The target is a TonB C-terminal domain-containing protein from Myxococcota.

Target sequence: MKKTALLTASLALASLVGCAYRSPEMYRDDTTKVLETKQNDIRACYDDVLKGTPGAGGTVTVKFEIETENGKIQNVIVDKPSSTAPDAVGECVKKNIEGLAINPPDKRLGQATYVYQFSVPASPGAAPKS

Starting nanobody (VHH), numbered sequentially along its chain: EVQLVESGGGLVQPGGSLRLSCAASGFTFDDFAMGWFRQAPGQEREFVAWIDWRDGSTYYSDSAKGRFTISRDNAKNTVYLQMNSLKPEDTGVYFCAKPHGKGHIVIIYASWGQGTQVTVSS

This is the structural model for those sequences.
Amino acid sequence: MKKTALLTASLALASLVGCAYRSPEMYRDDTTKVLETKQNDIRACYDDVLKGTPGAGGTVTVKFEIETENGKIQNVIVDKPSSTAPDAVGECVKKNIEGLAINPPDKRLGQATYVYQFSVPASPGAAPKS
Amino acid sequence: EVQLVESGGGLVQPGGSLRLSCAASGFTFDDFAMGWFRQAPGQEREFVAWIDWRDGSTYYSDSAKGRFTISRDNAKNTVYLQMNSLKPEDTGVYFCAKPHGKGHIVIIYASWGQGTQVTVSS
């Protein structure tokens, strides 16, 4: 569950040229926009998993940091206890979001938890939902 | 601005029932799927149930199947979670969630309510 996945940062505020001081909501919105840029790649990765494992679906909880120098997503971890999708689906998320960057970088270290949900499509090649 | 307000939590004995509600505003409710999640102390939020906006398809976690029912009332901009046969393991804060975007294959949850406490205890 993303409970304002961008928690209030605990970092001290400092002013530097080319950096931002986002509210928690702005941090979440900017991070979500960056994650969204990979939706098609994640979807393509998931489609490949479905070819080998029909019915692979569920949720992936990912946790990560956003570092202050370049605004990059780093240290992406799939939280397996709260995730229900197969490991391969979690890897689809992890490999596609590691290294994405918000611009400009923020003065505060970002710590985020996001939930991805993967539904099996109701297409001719997939089992129908009941 | 998106607002999600959960209600209906409380203290209930094992085997009991609760009906949670989530009142939504700040977006076109009819165009979005909605989800319920829960969080036990010391754990991350976990998926409970999801309901699609197009055909009303539902999807449940293994722990919720057969006991919980998600539904929606588009006229009231409200999503519900009927919880039956409650167990102590169901204790936690329950959150409704709005996806970012209108997709139904790969969904990112970006908006959350403040949660409503459910406690299942003798």
């Amino acid at each position: 569950m993303k409970k304002t996945a961008l928690l209030t940062a605990s970092l001290a505020l400092a002013s530097l040229v080319g950096c931002a001081y986002r509210s928690p909501e702005m941090y979440r919105d900017d991070t979500t926009k960056v994650l969204e840029t990979k939706q098609n790649d994640i979807r393509a990765c998931y489609d490949d998993v479905l070819k080998g494992t029909p019915g692979a679906g569920g949720t992936v909880t990912v946790k990560f940091e956003i570092e202050t120098e370049n605004g990059k997503i780093q240290n992406v971890i799939v939280d397996k206890p709260s995730s229900t999708a197969p490991d391969a689906v979690g890897e689809c998320v992890k490999k596609n979001i590691e290294g994405l960057a918000i611009n400009p970088p923020d003065k505060r270290l970002g710590q985020a938890t996001y939930v991805y949900q993967f539904s099996v499509p109701a297409s001719p090649g997939a089992a129908p939902k009941s | 601005e998106v607002q999600l307000v959960e209600s209906g939590g409380g203290l209930v004995q094992p085997g009991g029932s609760l009906r949670l509600s989530c009142a939504a505003s700040g977006f076109t409710f009819d165009d979005f799927a909605m989800g319920w999640f829960r969080q036990a102390p010391g754990q991350e939020r976990e998926f409970v149930a999801w309901i699609d906006w197009r055909d009303g398809s539902t999807y449940y976690s293994d722990s919720a199947k057969g006991r919980f029912t998600i539904s929606r009332d588009n006229a009231k901009n409200t999503v519900y979670l009927q919880m039956n046969s409650l167990k102590p393991e169901d204790t936690g804060v329950y959150f409704c969630a709005k996806p970012h975007g209108k997709g139904h294959i790969v969904i990112i949850y970006a908006s959350w309510g403040q949660g409503t406490q459910v406690t299942v205890s003798s």

All structures and binding outcomes here are predictions drawn from a modelled interface, and none was measured.

## Candidate 1: H100A and I108P

Two CDR3 edits to the starting design, H100A and I108P, were together predicted to be strongly deleterious. The binder's H100 had rested against target helix residues T32 and E36, hydrogen bonding to the latter, while I108 lay against target Q39, Y114 and Y116. The variant could not be placed reliably on the target. Proline may have distorted the backbone between binder residues 107 and 109, which both paired with a target strand, although the two edits were not separated here. The starting design remained the current lead.

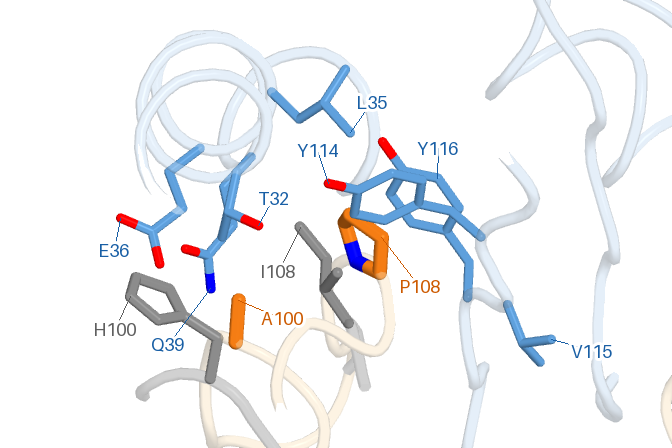
I108P and H100A near target T32, E36, Q39, Y114 and Y116, with old side chains in gray, new ones in orange and target residues in blue. Dashes in these pictures mark polar contacts in a single prediction; the description keeps to bonds found in a majority of the models.

## Candidate 2: I107W

The calculation strongly disfavored the single CDR3 edit I107W. Isoleucine had contacted target Q117 while the two backbones shared a hydrogen bond. With tryptophan, no dependable binding arrangement emerged, which suggested that a broad, rigid ring was hard to fit beside the target strand. The edit was dropped.

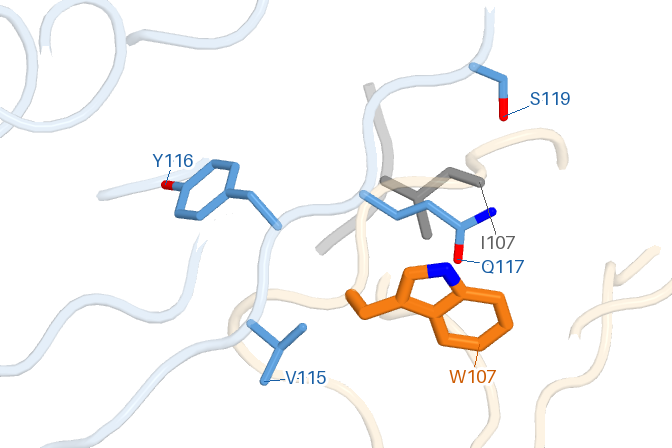
I107W laid onto the earlier design's pose, beside target V115, Y116, Q117 and S119.

## Candidate 3: D30S

With D30S in CDR1, the modelled interface improved. Neither aspartate nor serine made a lasting contact with the target, so the contacts did not explain why removing this negative charge helped. The variant became the current lead.

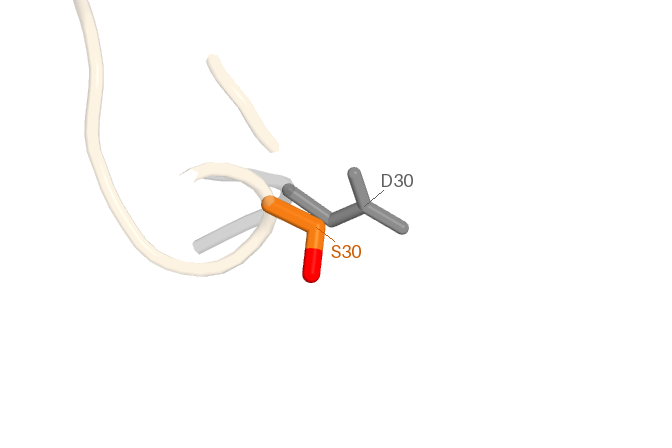
D30S, with no target residue close enough to be drawn.

## Candidate 4: H100N and I105S

When H100N and I105S were introduced into CDR3, the modelled interface deteriorated sharply. H100 had contacted target T32 and E36. I105 had leaned against target helix residues R43 and Y46, with its backbone hydrogen bonded to that of target S119. The variant had no well-defined position on the target. Serine offers little of the nonpolar surface that suits a tyrosine ring or the stem of an arginine, a plausible cost, though H100N may also have contributed. Neither edit was kept.

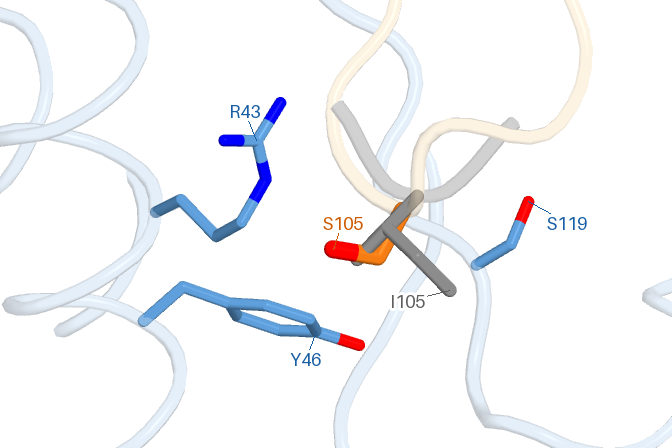
I105S beside target R43, Y46 and S119.

## Candidate 5: G103R and Y109F

The CDR3 pair G103R and Y109F was predicted to be highly deleterious. G103 had no persistent target partner, whereas Y109 paired its backbone with target V115, lay against V115 and Q117, and hydrogen bonded to Q117. No reliable complex was obtained. Phenylalanine lacks the tyrosine hydroxyl, and arginine added bulk and positive charge to a loop that bound near target R43, so either edit could have been responsible. The current lead was unchanged.

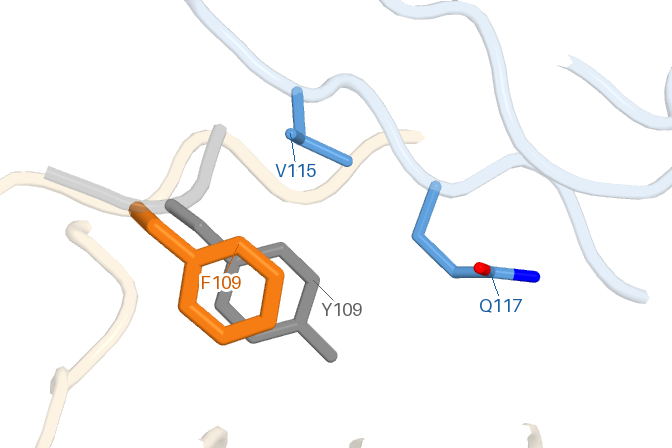
Y109F beside target V115 and Q117.

## Candidate 6: I108M and Y109I

Editing two neighbors, I108M and Y109I, was heavily disfavored by the calculation. In the current lead, I108 sat between target helix residues L35 and Q39 and strand residues Y114 and Y116, while Y109 covered target V115 and Q117. The variant's placement was too uncertain to assign contacts. A more flexible chain at 108 may have fitted less well, and isoleucine at 109 supplied neither a ring nor a hydroxyl. Both edits were discarded.

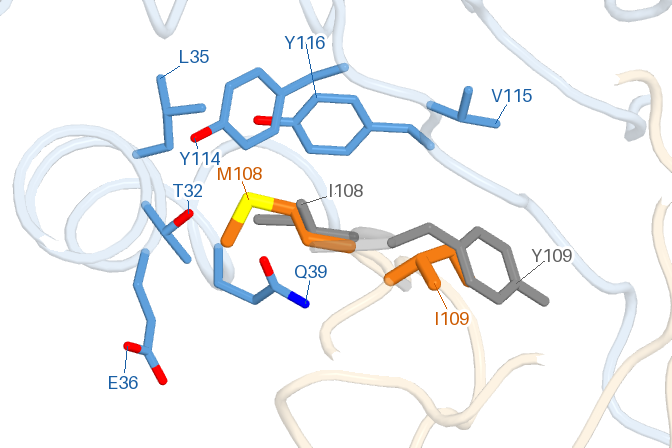
I108M and Y109I near target L35, Q39, Y114, V115 and Y116.

## Candidate 7: I105W and V106I

The modelled interface deteriorated greatly with I105W and V106I. Beside I105 and its contacts with target R43 and Y46, V106 had nestled against target R43, Y116 and F118 and hydrogen bonded through its backbone to Q39. The variant yielded no convincing complex. Enlarging two adjacent side chains may have crowded this stretch of CDR3, and the current lead stood.

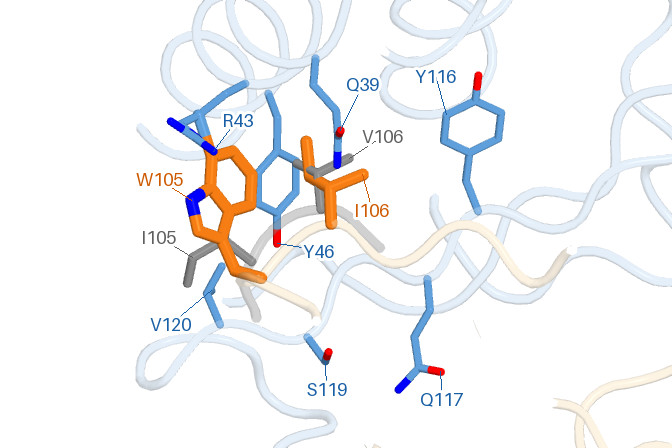
I105W and V106I near target Q39, R43, Y46, Y116 and S119.

## Candidate 8: I105F and Y109F

Combining I105F with Y109F was predicted to be strongly deleterious. The first edit put a flat ring where a branched chain had met target R43 and Y46, and the second removed the hydroxyl that probably made the hydrogen bond to target Q117. Once more the binder could not be positioned with confidence. Y109F had now appeared in two disfavored pairs, which cast suspicion on it without isolating its effect. Neither edit was carried forward.

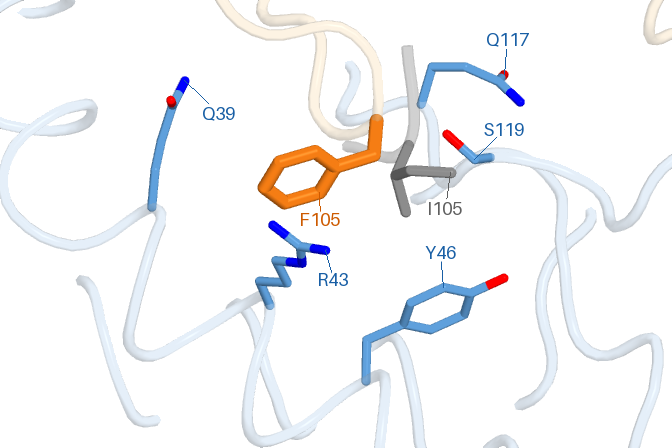
I105F near target Q39, R43, Y46, Q117 and S119.

## Candidate 9: I105M

On its own, I105M was strongly disfavored by the calculation. Methionine preserved the backbone hydrogen bond with target S119 and the contact with Y46, and it reached P121, but it no longer engaged R43. Hydrophobic character alone therefore seemed insufficient. Isoleucine branches close to the backbone and favors an extended chain, which may have suited this site better than flexible methionine. The current lead retained I105.

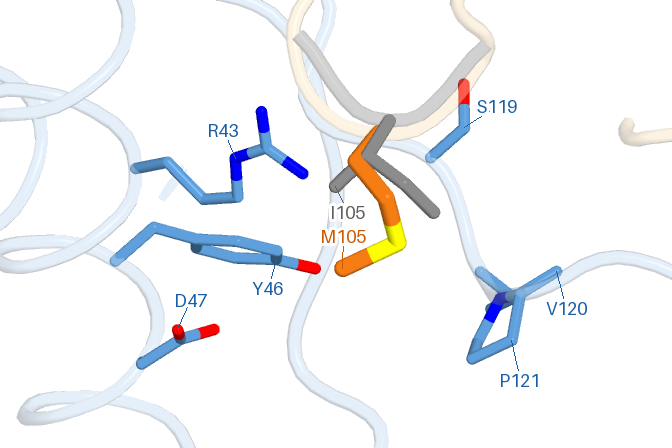
I105M among target R43, Y46, S119 and P121.

## Candidate 10: R54Y

The CDR2 edit R54Y was predicted to be deleterious. Arginine had grazed A127, P128 and S130 at the end of the target chain, and tyrosine held no consistent contact. A long, positively charged side chain may have suited that terminus better, but such faint contacts offered only a tentative explanation. R54 was kept.

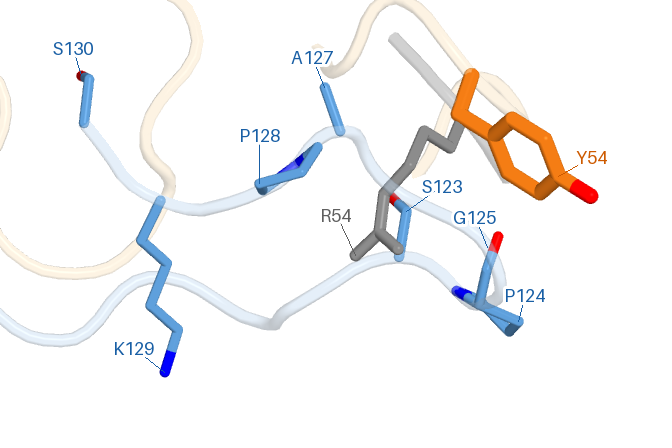
R54Y near target residues including A127, P128, K129 and S130.

## Candidate 11: F32Y and G103D

The calculation favored F32Y in CDR1 together with G103D in CDR3. Position 32 had no stable target contact before or after. D103 brushed target Q39, where glycine had made no regular contact, and the binder's V106 gained packing against Q39. A negative charge may have suited the neighborhood of target R43, although the gain could not be assigned to either edit alone. Both joined D30S in the current lead.

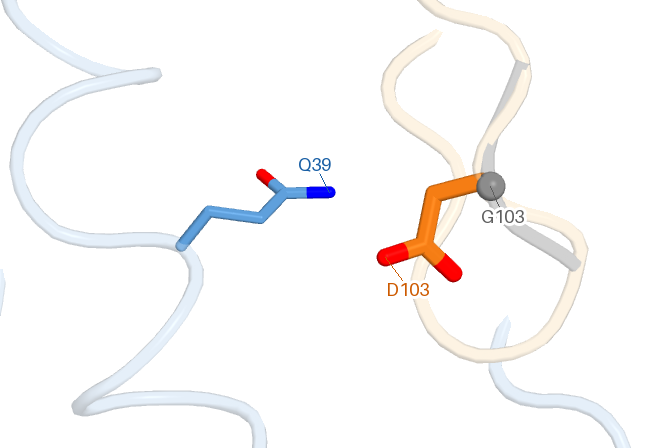
G103D beside target Q39.

## Candidate 12: Y109H

Y109H caused the modelled interface to deteriorate severely. Tyrosine had spanned target V115 and Q117 and hydrogen bonded to Q117, whereas the histidine variant found no trustworthy placement. Histidine is also aromatic and can form hydrogen bonds, so the result suggested that tyrosine's larger ring or the reach of its hydroxyl mattered. The edit was set aside.

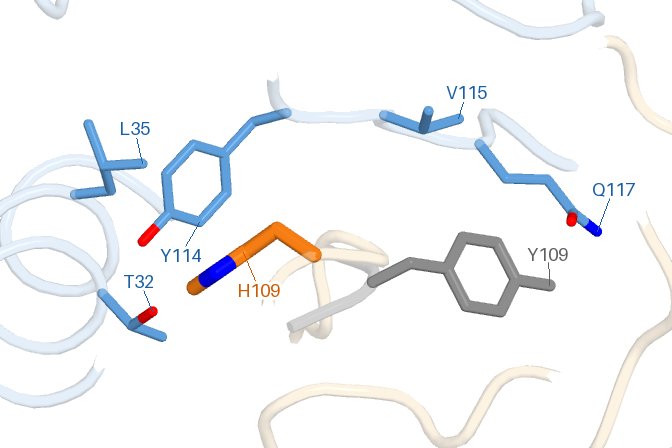
Y109H laid onto the earlier design's pose, near target T32, L35, Y114, V115 and Q117.

## Candidate 13: I105Y and I107V

Together, I105Y and I107V were predicted to be highly deleterious. Y105 kept the contacts with target R43, Y46 and S119 and added a hydrogen bond to D47. The shorter V107 retained its backbone bond to target Q117 but lost the packing against it, and the binder's V106 stopped packing against target Q39 and Y116. The new hydrogen bond apparently could not offset a looser fit along the loop. The current lead stayed as it was.

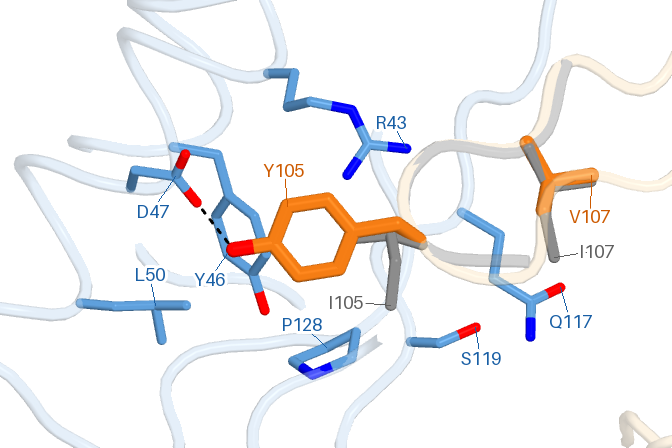
I105Y and I107V near target R43, Y46, D47, Q117 and S119.

## Candidate 14: H100A and I107M

The modelled interface improved with H100A and I107M. Alanine gave up the hydrogen bond to target E36 and only skimmed T32 and E36, while M107 preserved both the backbone bond and the packing with target Q117. Nearby, the binder's I108 gained contacts with target L35 and E36, and V106 lost its contact with Y116.

A smaller residue at 100 may have let I108 settle against the helix, though neither edit was tested alone. The result also pointed to proline as the likelier problem in candidate 1. Both edits entered the current lead.

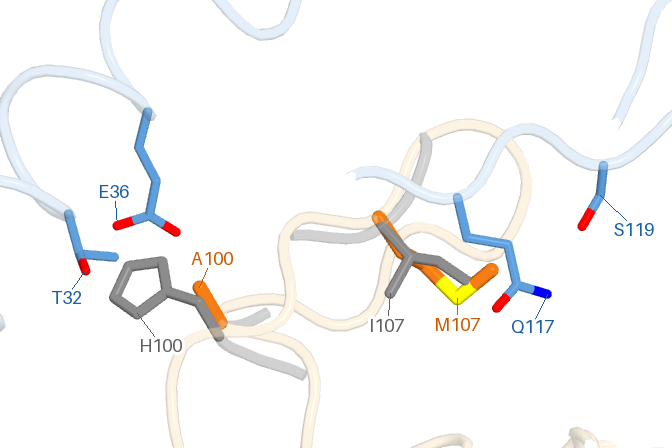
I107M and H100A near target T32, E36, Q117 and S119.

## Candidate 15: T58A and I105M

T58A in CDR2, combined with I105M, was disfavored by the calculation. Alanine lost threonine's glancing contact with target S130. M105 retained the contacts with target R43, Y46 and S119 and added P121, so the contacts gave no clear reason for the decline. Both methionine variants had fared poorly whether or not R43 was engaged, consistent with a preference for isoleucine's shape, though T58A may have contributed here. Neither edit was adopted.

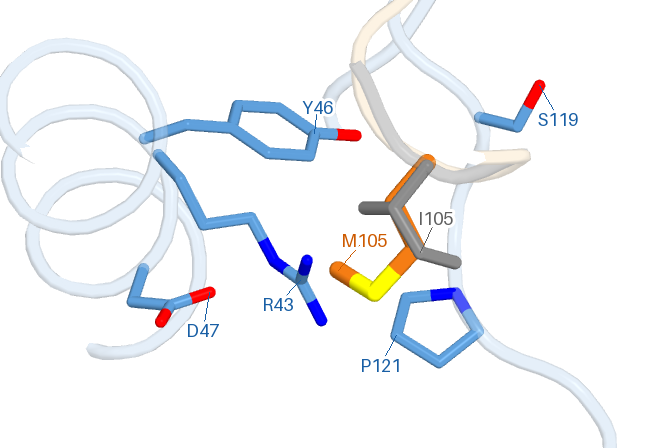
I105M beside target R43, Y46, D47, S119 and P121.

## The final design and what the predictions favor

Candidate 14 was the best of the series, with a confidently modelled interface predicted to be far better than that of the starting design. It carried D30S, F32Y, H100A, G103D and I107M.

Final sequence: EVQLVESGGGLVQPGGSLRLSCAASGFTFSDYAMGWFRQAPGQEREFVAWIDWRDGSTYYSDSAKGRFTISRDNAKNTVYLQMNSLKPEDTGVYFCAKPAGKDHIVMIYASWGQGTQVTVSS

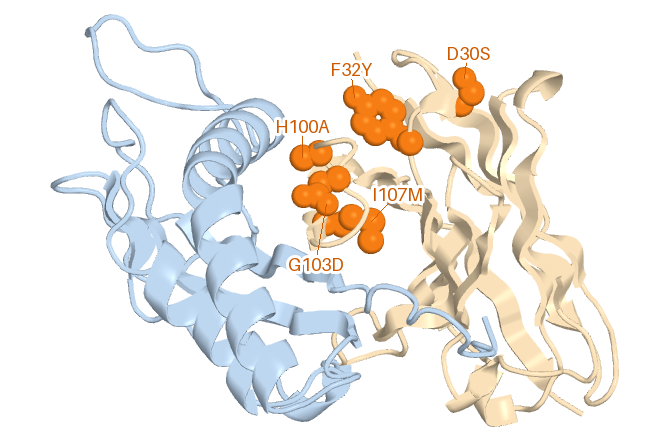
The whole final complex, with the target in pale blue, the binder in pale orange and the side chains that differ from the start as orange spheres.

The predictions favor an extended CDR3 whose backbone at 105, 107 and 109 pairs with target S119, Q117 and V115. Along it, they favor isoleucine at 105 against target R43 and Y46, methionine or isoleucine at 107 against Q117, and tyrosine at 109 across V115 and Q117. Branched nonpolar residues, V106 and I108, fit between the target's helix and strand, although alternatives were tried only in pairs.

Around this core, the favored combinations include a small residue at 100, serine at 30, tyrosine at 32 and aspartate at 103, which formed a salt bridge with target R43 in the final model. Unedited positions supplied further contacts: F37 and W112 with target V115, F47 with target T59, W50 with target Q117, and E44 through a salt bridge with target K63.

The calculations argue most directly against methionine at 105, tryptophan at 107, histidine at 109 and, less strongly, tyrosine at 54. With less certainty, they also discourage proline within the paired segment, serine or aromatic rings at 105, and loss of the hydroxyl at 109.